The target is a phosphopantetheine-binding protein from Gammaproteobacteria.

Target sequence: LTSVVDRSESDQPQNPAEEILFEILNRLFTNMPIKLDSDFFDDLGGHSLLAAVLISNLRVHTEYSHLTIQNLYQARRVGAIAALM

Starting nanobody, numbered sequentially along the chain: EVQLVESGGGVVQPGGSLRLSCAASGSISGVLLFAWYRQAPGKQRELVALILSDGETLSADSVKGRFTISRVNAKDTVYLQMNSLRPEDTALYYCYMMRRRGGDFEEYWGQGTLVTVSS

Backbone model:
Amino acid sequence: LTSVVDRSESDQPQNPAEEILFEILNRLFTNMPIKLDSDFFDDLGGHSLLAAVLISNLRVHTEYSHLTIQNLYQARRVGAIAALM
Amino acid sequence: EVQLVESGGGVVQPGGSLRLSCAASGSISGVLLFAWYRQAPGKQRELVALILSDGETLSADSVKGRFTISRVNAKDTVYLQMNSLRPEDTALYYCYMMRRRGGDFEEYWGQGTLVTVSS
């Protein structure tokens, strides 16, 4: 039995990187539905300060210390950000 | 409790330089970033520059190349070096710190230091 999950419609993390990312995003954007297809800026209302906060929180985990604010600006979508993690 | 105290503001001619300082004191742990904001009369407060705990910086486009944020970890002092100042840089400049304590974010603001750029 093969289970197929449409990643563009999922609002649940599927791996450890996505789990950490969603945890941080839920703290930053309370009362907002967060999906893998969400645009950090246009959909969630992110801006320079929140981008820096997100990157700072991710960098607490040494395995994600390579991720930069510029990476976030270029990726924009939650799923794309997770893919860089 | 954290306190942020700014200094270094003043009156300067266009093209001049100033260096703002922000001294952070108190219980300083879990720092995510420091930043400088400014608010000109009749305008909304805006981000000028920020520095992450590991040293990455971001500056507003309007000050890029002219302002540099830096941090001296030994003293928990943050600086804003402001070069090639213009009249539109006139504003009250605030030091800002965000930290993470447990699951919460805490924000701290300084009192502000006034920068006036005029002939």

However plausible they seem, the structures and binding effects described here are computed, not measured.

## Trial 1

The binder's F105, in CDR3, rests against target R27, L28, V53 and N57. What does F105L do?

It is predicted to destabilize the complex greatly, and no reliable binding pose emerges. Leucine probably cannot span the surface that the aromatic ring covers. The starting sequence remains the working design.

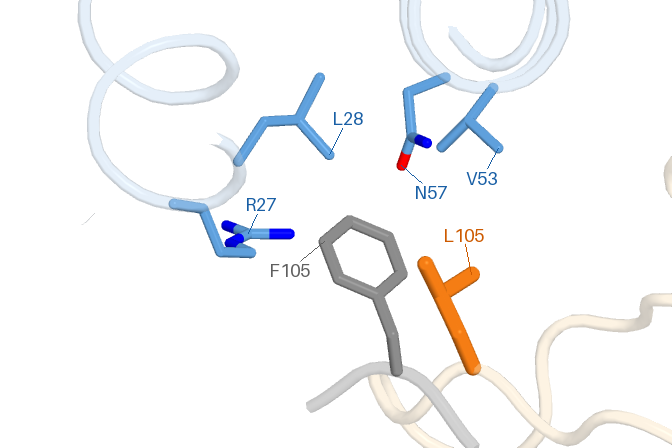
F105L beside target R27, L28, V53 and N57, with the old side chain gray, the new one orange and target residues blue. Each close-up shows one of several predicted models, with close polar atoms joined by dashes; some don't hold up in repeat predictions, and the text doesn't count them.

## Trial 2

Binder V31 (CDR1) and S53 (CDR2) make no steady contact, while R100 (CDR3) hydrogen-bonds to target N57 and lies near target R27. How does V31L+S53R+R100L fare?

It is superior by the score and becomes the working design. L31 stays free, R53 grazes target S56 and V60, and L100 grazes target R27 and N57. Binder L52 also gains packing on target S56. Relieving repulsion between two arginines may help, though no edit is isolated.

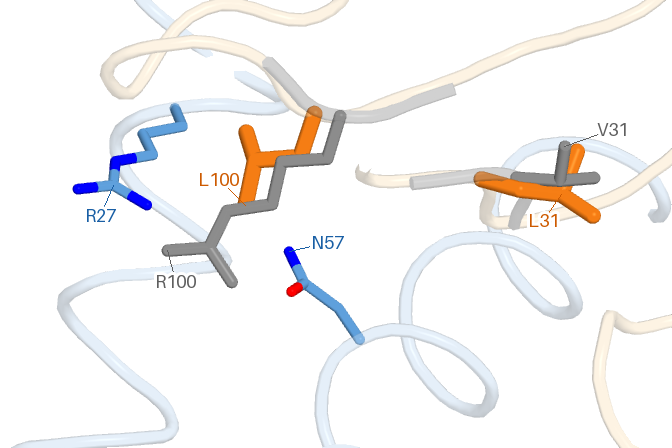
R100L and V31L, with target R27 and N57.

## Trial 3

Binder L31 has no steady partner, R53 grazes target S56 and V60, and E56 (CDR2) forms a salt bridge with target R59 and packs against I69. What follows from L31V+R53S+E56D?

The variant is far inferior by the score and cannot be placed with confidence. The shorter aspartate may reach target R59 poorly, but the two reversions could also matter.

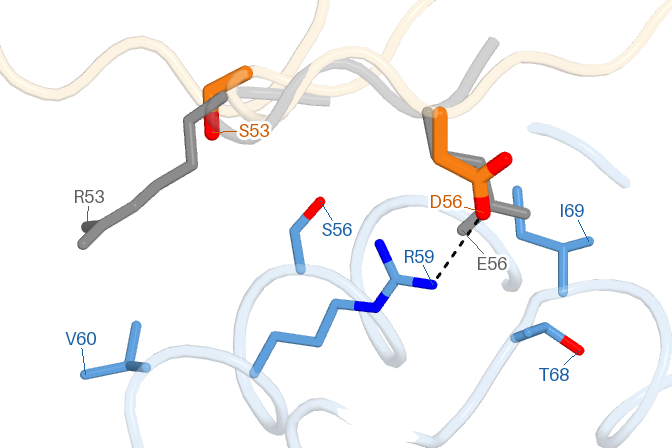
E56D and R53S near target S56, R59, V60 and I69.

## Trial 4

In CDR2, binder L50 sits against target A52, D54 pairs with target R59, and L58 brushes target S48 and I69. What about L50R+D54N+L58I?

Strong destabilization is predicted, with no dependable pose. Putting a charge in a nonpolar spot and removing a salt bridge are both plausible causes.

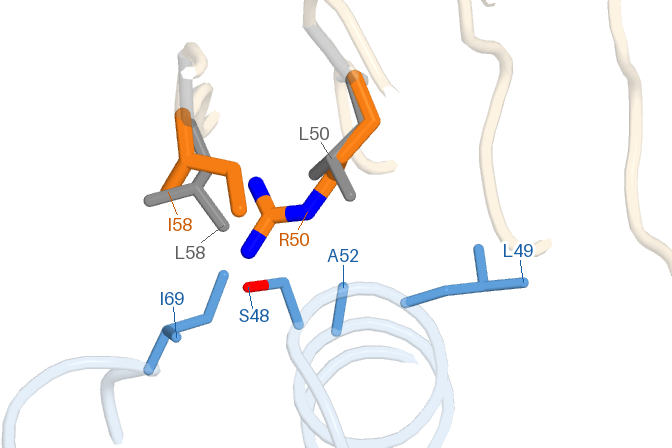
L50R and L58I, with target S48, L49, A52 and I69.

## Trial 5

Binder L32 (CDR1) lies against target S56 and N57, with a backbone hydrogen bond to S56. Binder L58 brushes target S48 and I69, and G103 (CDR3) brushes target R27. How does L32H+L58N+G103D compare?

By the score it is inferior. The binder shifts: H32 meets target L49, N58 hydrogen-bonds to the backbone of target L28, and D103 grazes target I69. These contacts apparently do not make up for the original arrangement.

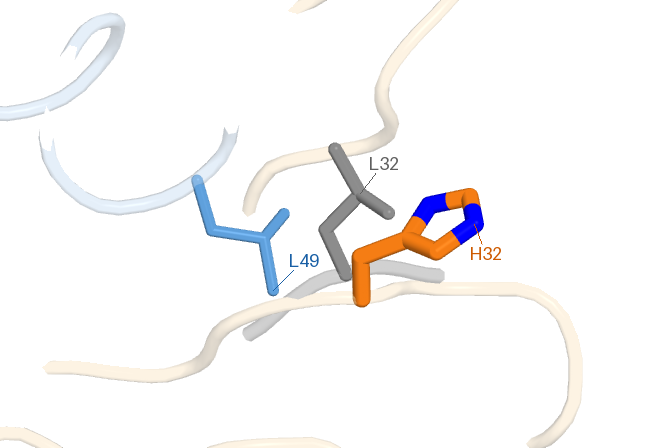
L32H beside target L49, with the two binders overlaid.

## Trial 6

Binder R53 grazes target S56 and V60, M98 (CDR3) touches target V53, and F105 covers target R27, L28 and V53. What does R53S+M98L+F105L bring?

These edits are predicted to destabilize the complex severely, leaving its pose uncertain. Given trial 1, losing the ring may be explanation enough.

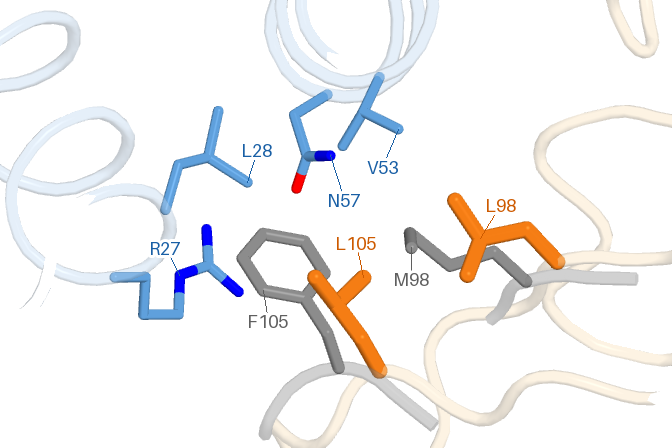
F105L and M98L near target R27, L28, V53 and N57.

## Trial 7

Binder L32 contacts target S56 and N57, L33 nestles against target L49, A52 and V53, and G103 skims target R27. What happens with L32N+L33Y+G103D?

The result is inferior by the score. In an altered pose, Y33 packs against target V53 and hydrogen-bonds to N57, while N32 and D103 only brush target L49 and I69, respectively. A more polar CDR1 may suit this patch less well.

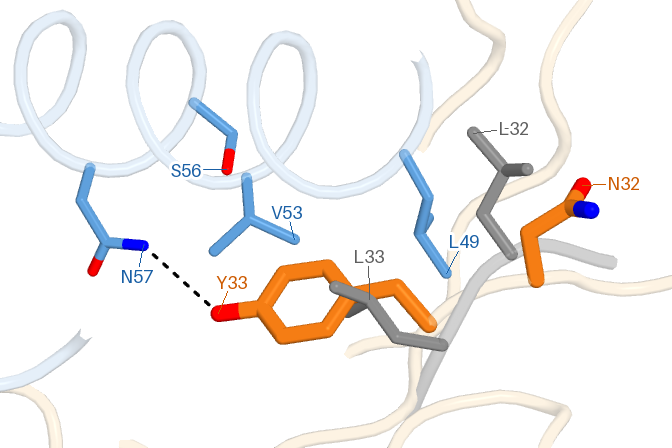
L33Y and L32N in an overlay, with target L49, V53, S56 and N57.

## Trial 8

Binder F105 still covers target R27, L28 and V53. What does F105L do alone, now that trial 2's edits are present?

Again it is far inferior by the score, without a trustworthy pose. The ring seems to matter in both backgrounds.

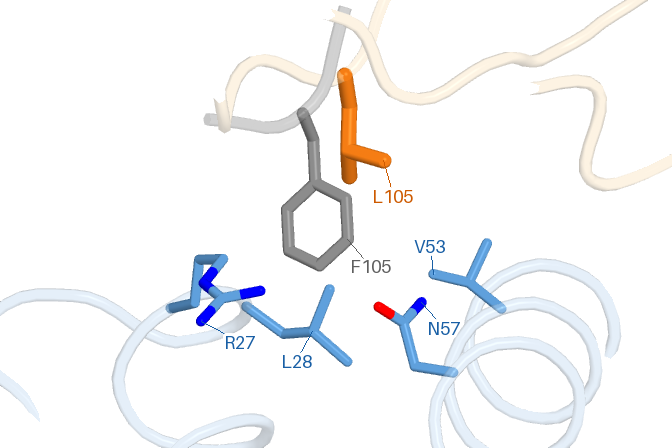
F105L, with target R27, L28, V53 and N57.

## Trial 9

Binder L50 presses against target A52. What is the effect of L50E?

A large destabilization is predicted, and the binder finds no convincing placement. The alanine's methyl group cannot replace the water that a carboxylate would shed, so charge is probably costly here.

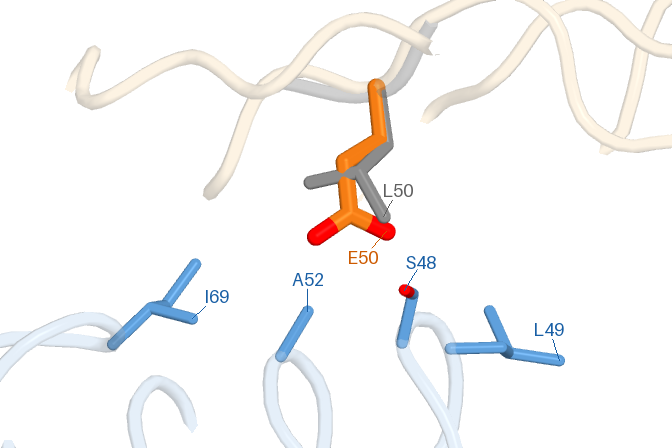
L50E near target S48, L49, A52 and I69.

## Trial 10

Binder L32 touches target S56 and N57, L52 (CDR2) touches target A52 and S56, and E56 engages target R59 and I69. Where does L32S+L52E+E56K lead?

It is predicted to destabilize the complex. The binder repositions, with S32 grazing target L49, E52 contacting target L49 and hydrogen-bonding to H47, and K56 lacking a steady partner. Charge reversal opposite target R59 may contribute.

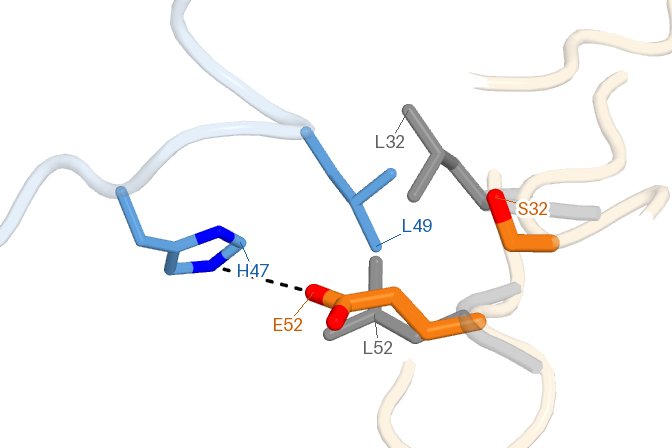
L52E and L32S in an overlay, with target H47 and L49.

## Trial 11

Binder L32 lies on target S56 and N57, M98 meets target V53, and L100 skims target R27 and N57. How does L32D+M98L+L100I fare?

By the score it is far inferior, and no pose is reliable. Swapping a packed leucine for aspartate is one suspect, but the edits cannot be separated.

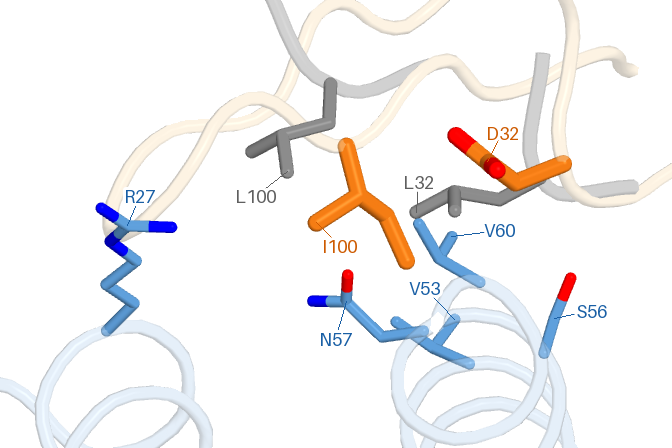
L32D and L100I near target R27, V53, S56 and N57.

## Trial 12

Binder L50 contacts target A52, L58 brushes target S48 and I69, and L100 brushes target R27 and N57. What comes of L50I+L58A+L100F?

The set is predicted to destabilize the complex sharply, with placement left unresolved. All three positions stay nonpolar, which suggests that size and shape matter too.

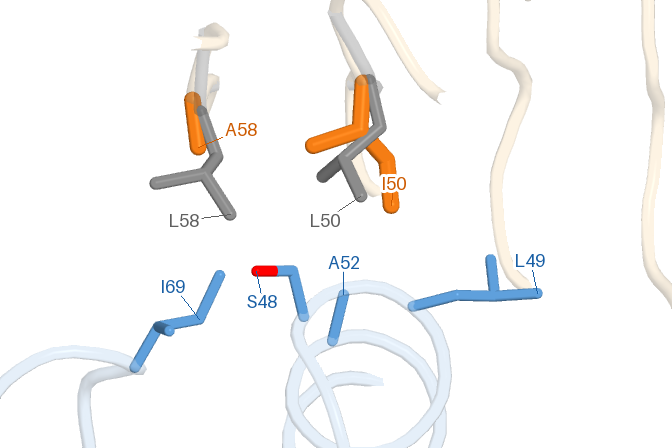
L50I and L58A, with target S48, L49, A52 and I69.

## Trial 13

Binder M98 packs against target V53. What does M98V do?

It is predicted to stabilize the complex greatly and joins the working design. V98 touches the same target V53, so the contacts alone do not explain the gain. Compact, branched valine may fit more snugly and lose less freedom on binding than flexible methionine. Leucine appears here only alongside other edits, so its own effect is unknown.

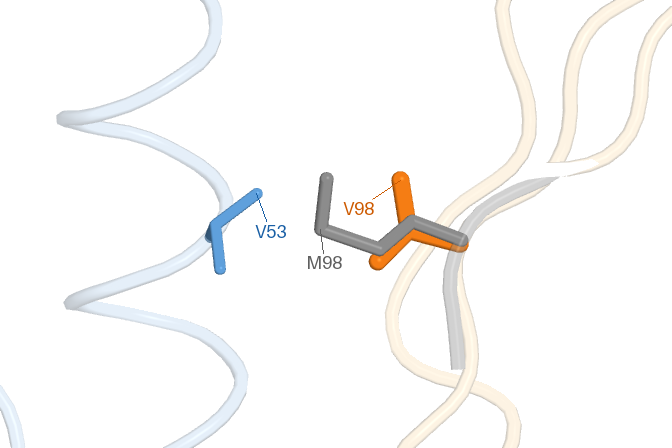
M98V beside target V53.

## Trial 14

Binder L32 contacts target S56 and N57, L52 now spans target A52, S56 and I69, and L58 rests on target I69. What about L32S+L52F+L58Y?

This variant is far inferior by the score and has no credible pose. Two aromatic rings may crowd CDR2, while serine may give up packing in CDR1.

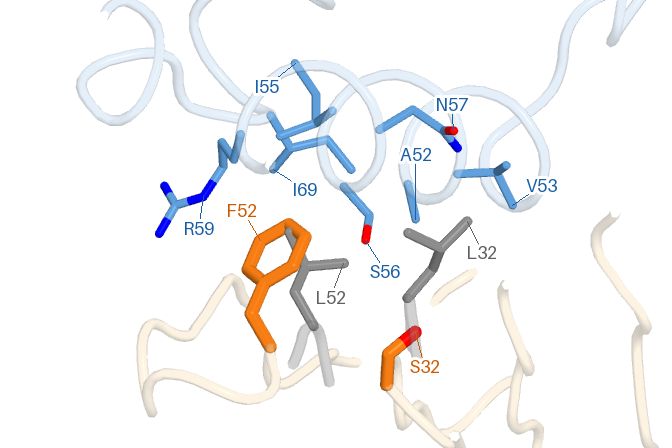
L52F and L32S near target A52, S56, N57 and I69.

## Trial 15

Binder R53 lightly touches target S56, R59 and V60. How does R53N compare?

Strong destabilization is predicted. N53 makes no steady contact, perhaps because it lacks arginine's reach, although losing such light contacts hardly explains so large an effect.

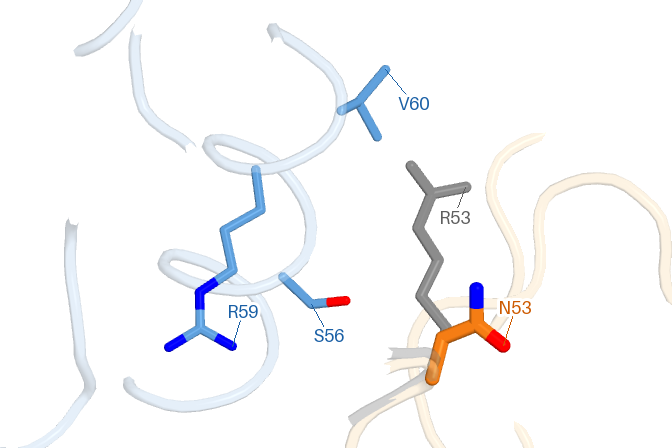
R53N, with target S56, R59 and V60.

## Trial 16

Binder L52 lies against target A52, S56 and I69. What follows from L52N?

It is far inferior by the score, and the pose becomes uncertain. A polar amide is probably a poor substitute for leucine against alanine and isoleucine.

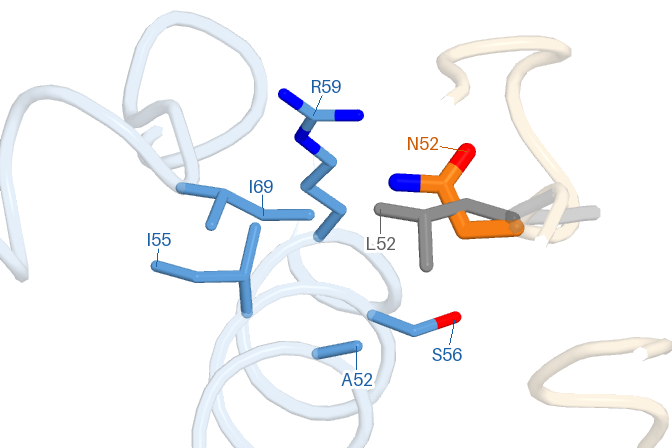
L52N near target A52, I55, S56 and I69.

## Trial 17

Binder L32 touches target S56 and N57, and F105 covers target R27, L28 and V53. Binder E56 pairs with target R59, packs against T68 and I69, and hydrogen-bonds to the I69 backbone. What does L32R+E56Y+F105L do?

It is predicted to destabilize the complex heavily, with no dependable pose. F105L is already unfavorable alone, and losing the acid may add to the cost.

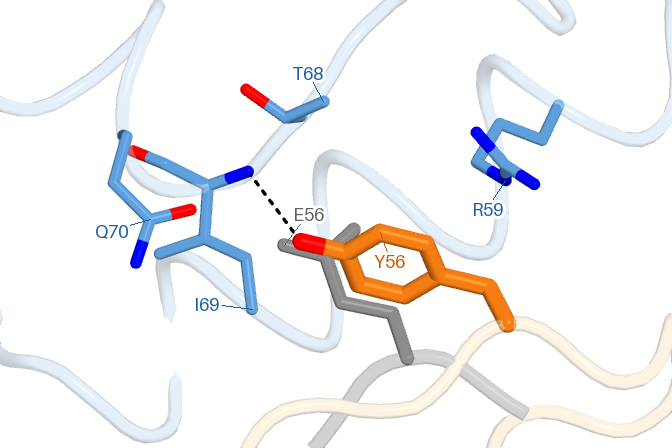
E56Y beside target R59, T68, I69 and Q70.

## Trial 18

Binder D54 packs against target R59 and forms a salt bridge with it. How does D54Q fare?

It is inferior by the score. Q54 still touches target R59 and hydrogen-bonds to target S56, including its backbone, but these neutral bonds apparently cannot replace the charge pair.

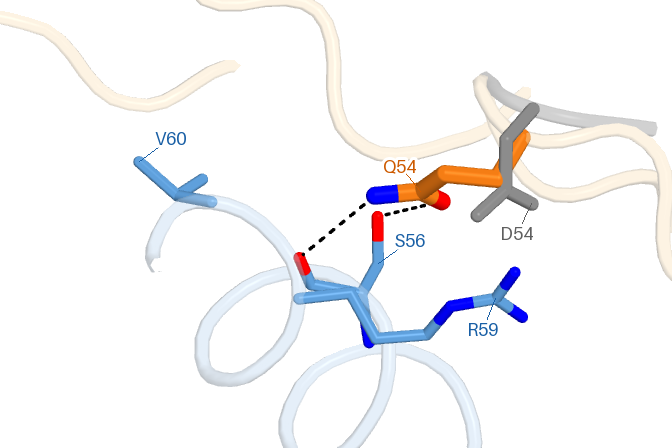
D54Q, with target S56, R59 and V60.

## What this target favors

The best design carries V31L+S53R+M98V+R100L. It is far superior to the start by the score, and its interface is predicted with moderate confidence.

Final sequence: EVQLVESGGGVVQPGGSLRLSCAASGSISGLLLFAWYRQAPGKQRELVALILRDGETLSADSVKGRFTISRVNAKDTVYLQMNSLRPEDTALYYCYMVRLRGGDFEEYWGQGTLVTVSS

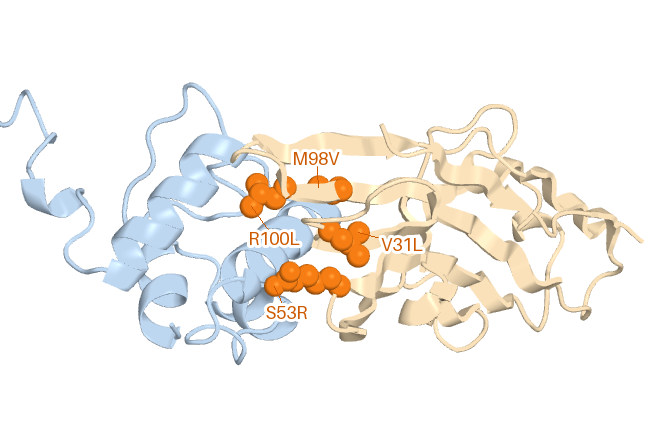
The final complex, with the target pale blue, the binder pale orange and side chains that differ from the start as orange spheres.

The predictions favor a closely fitted nonpolar surface against the target's helices. Binder leucines 32, 33, 50, 52 and 58, together with Y96, cover target L49, A52, V53, S56, N57 and I69. In CDR3, they favor valine at 98 against target V53 and phenylalanine at 105 across target R27, L28 and V53. Acids at binder 54 and 56 complement target R59, and arginine is preferred to asparagine at binder 53.

Single edits argue against an acid at binder 50, a polar amide at 52, a neutral amide at 54 and leucine at 105. Combined edits suggest, less firmly, keeping binder L32 and E56 and avoiding a positive charge at 100, near target R27.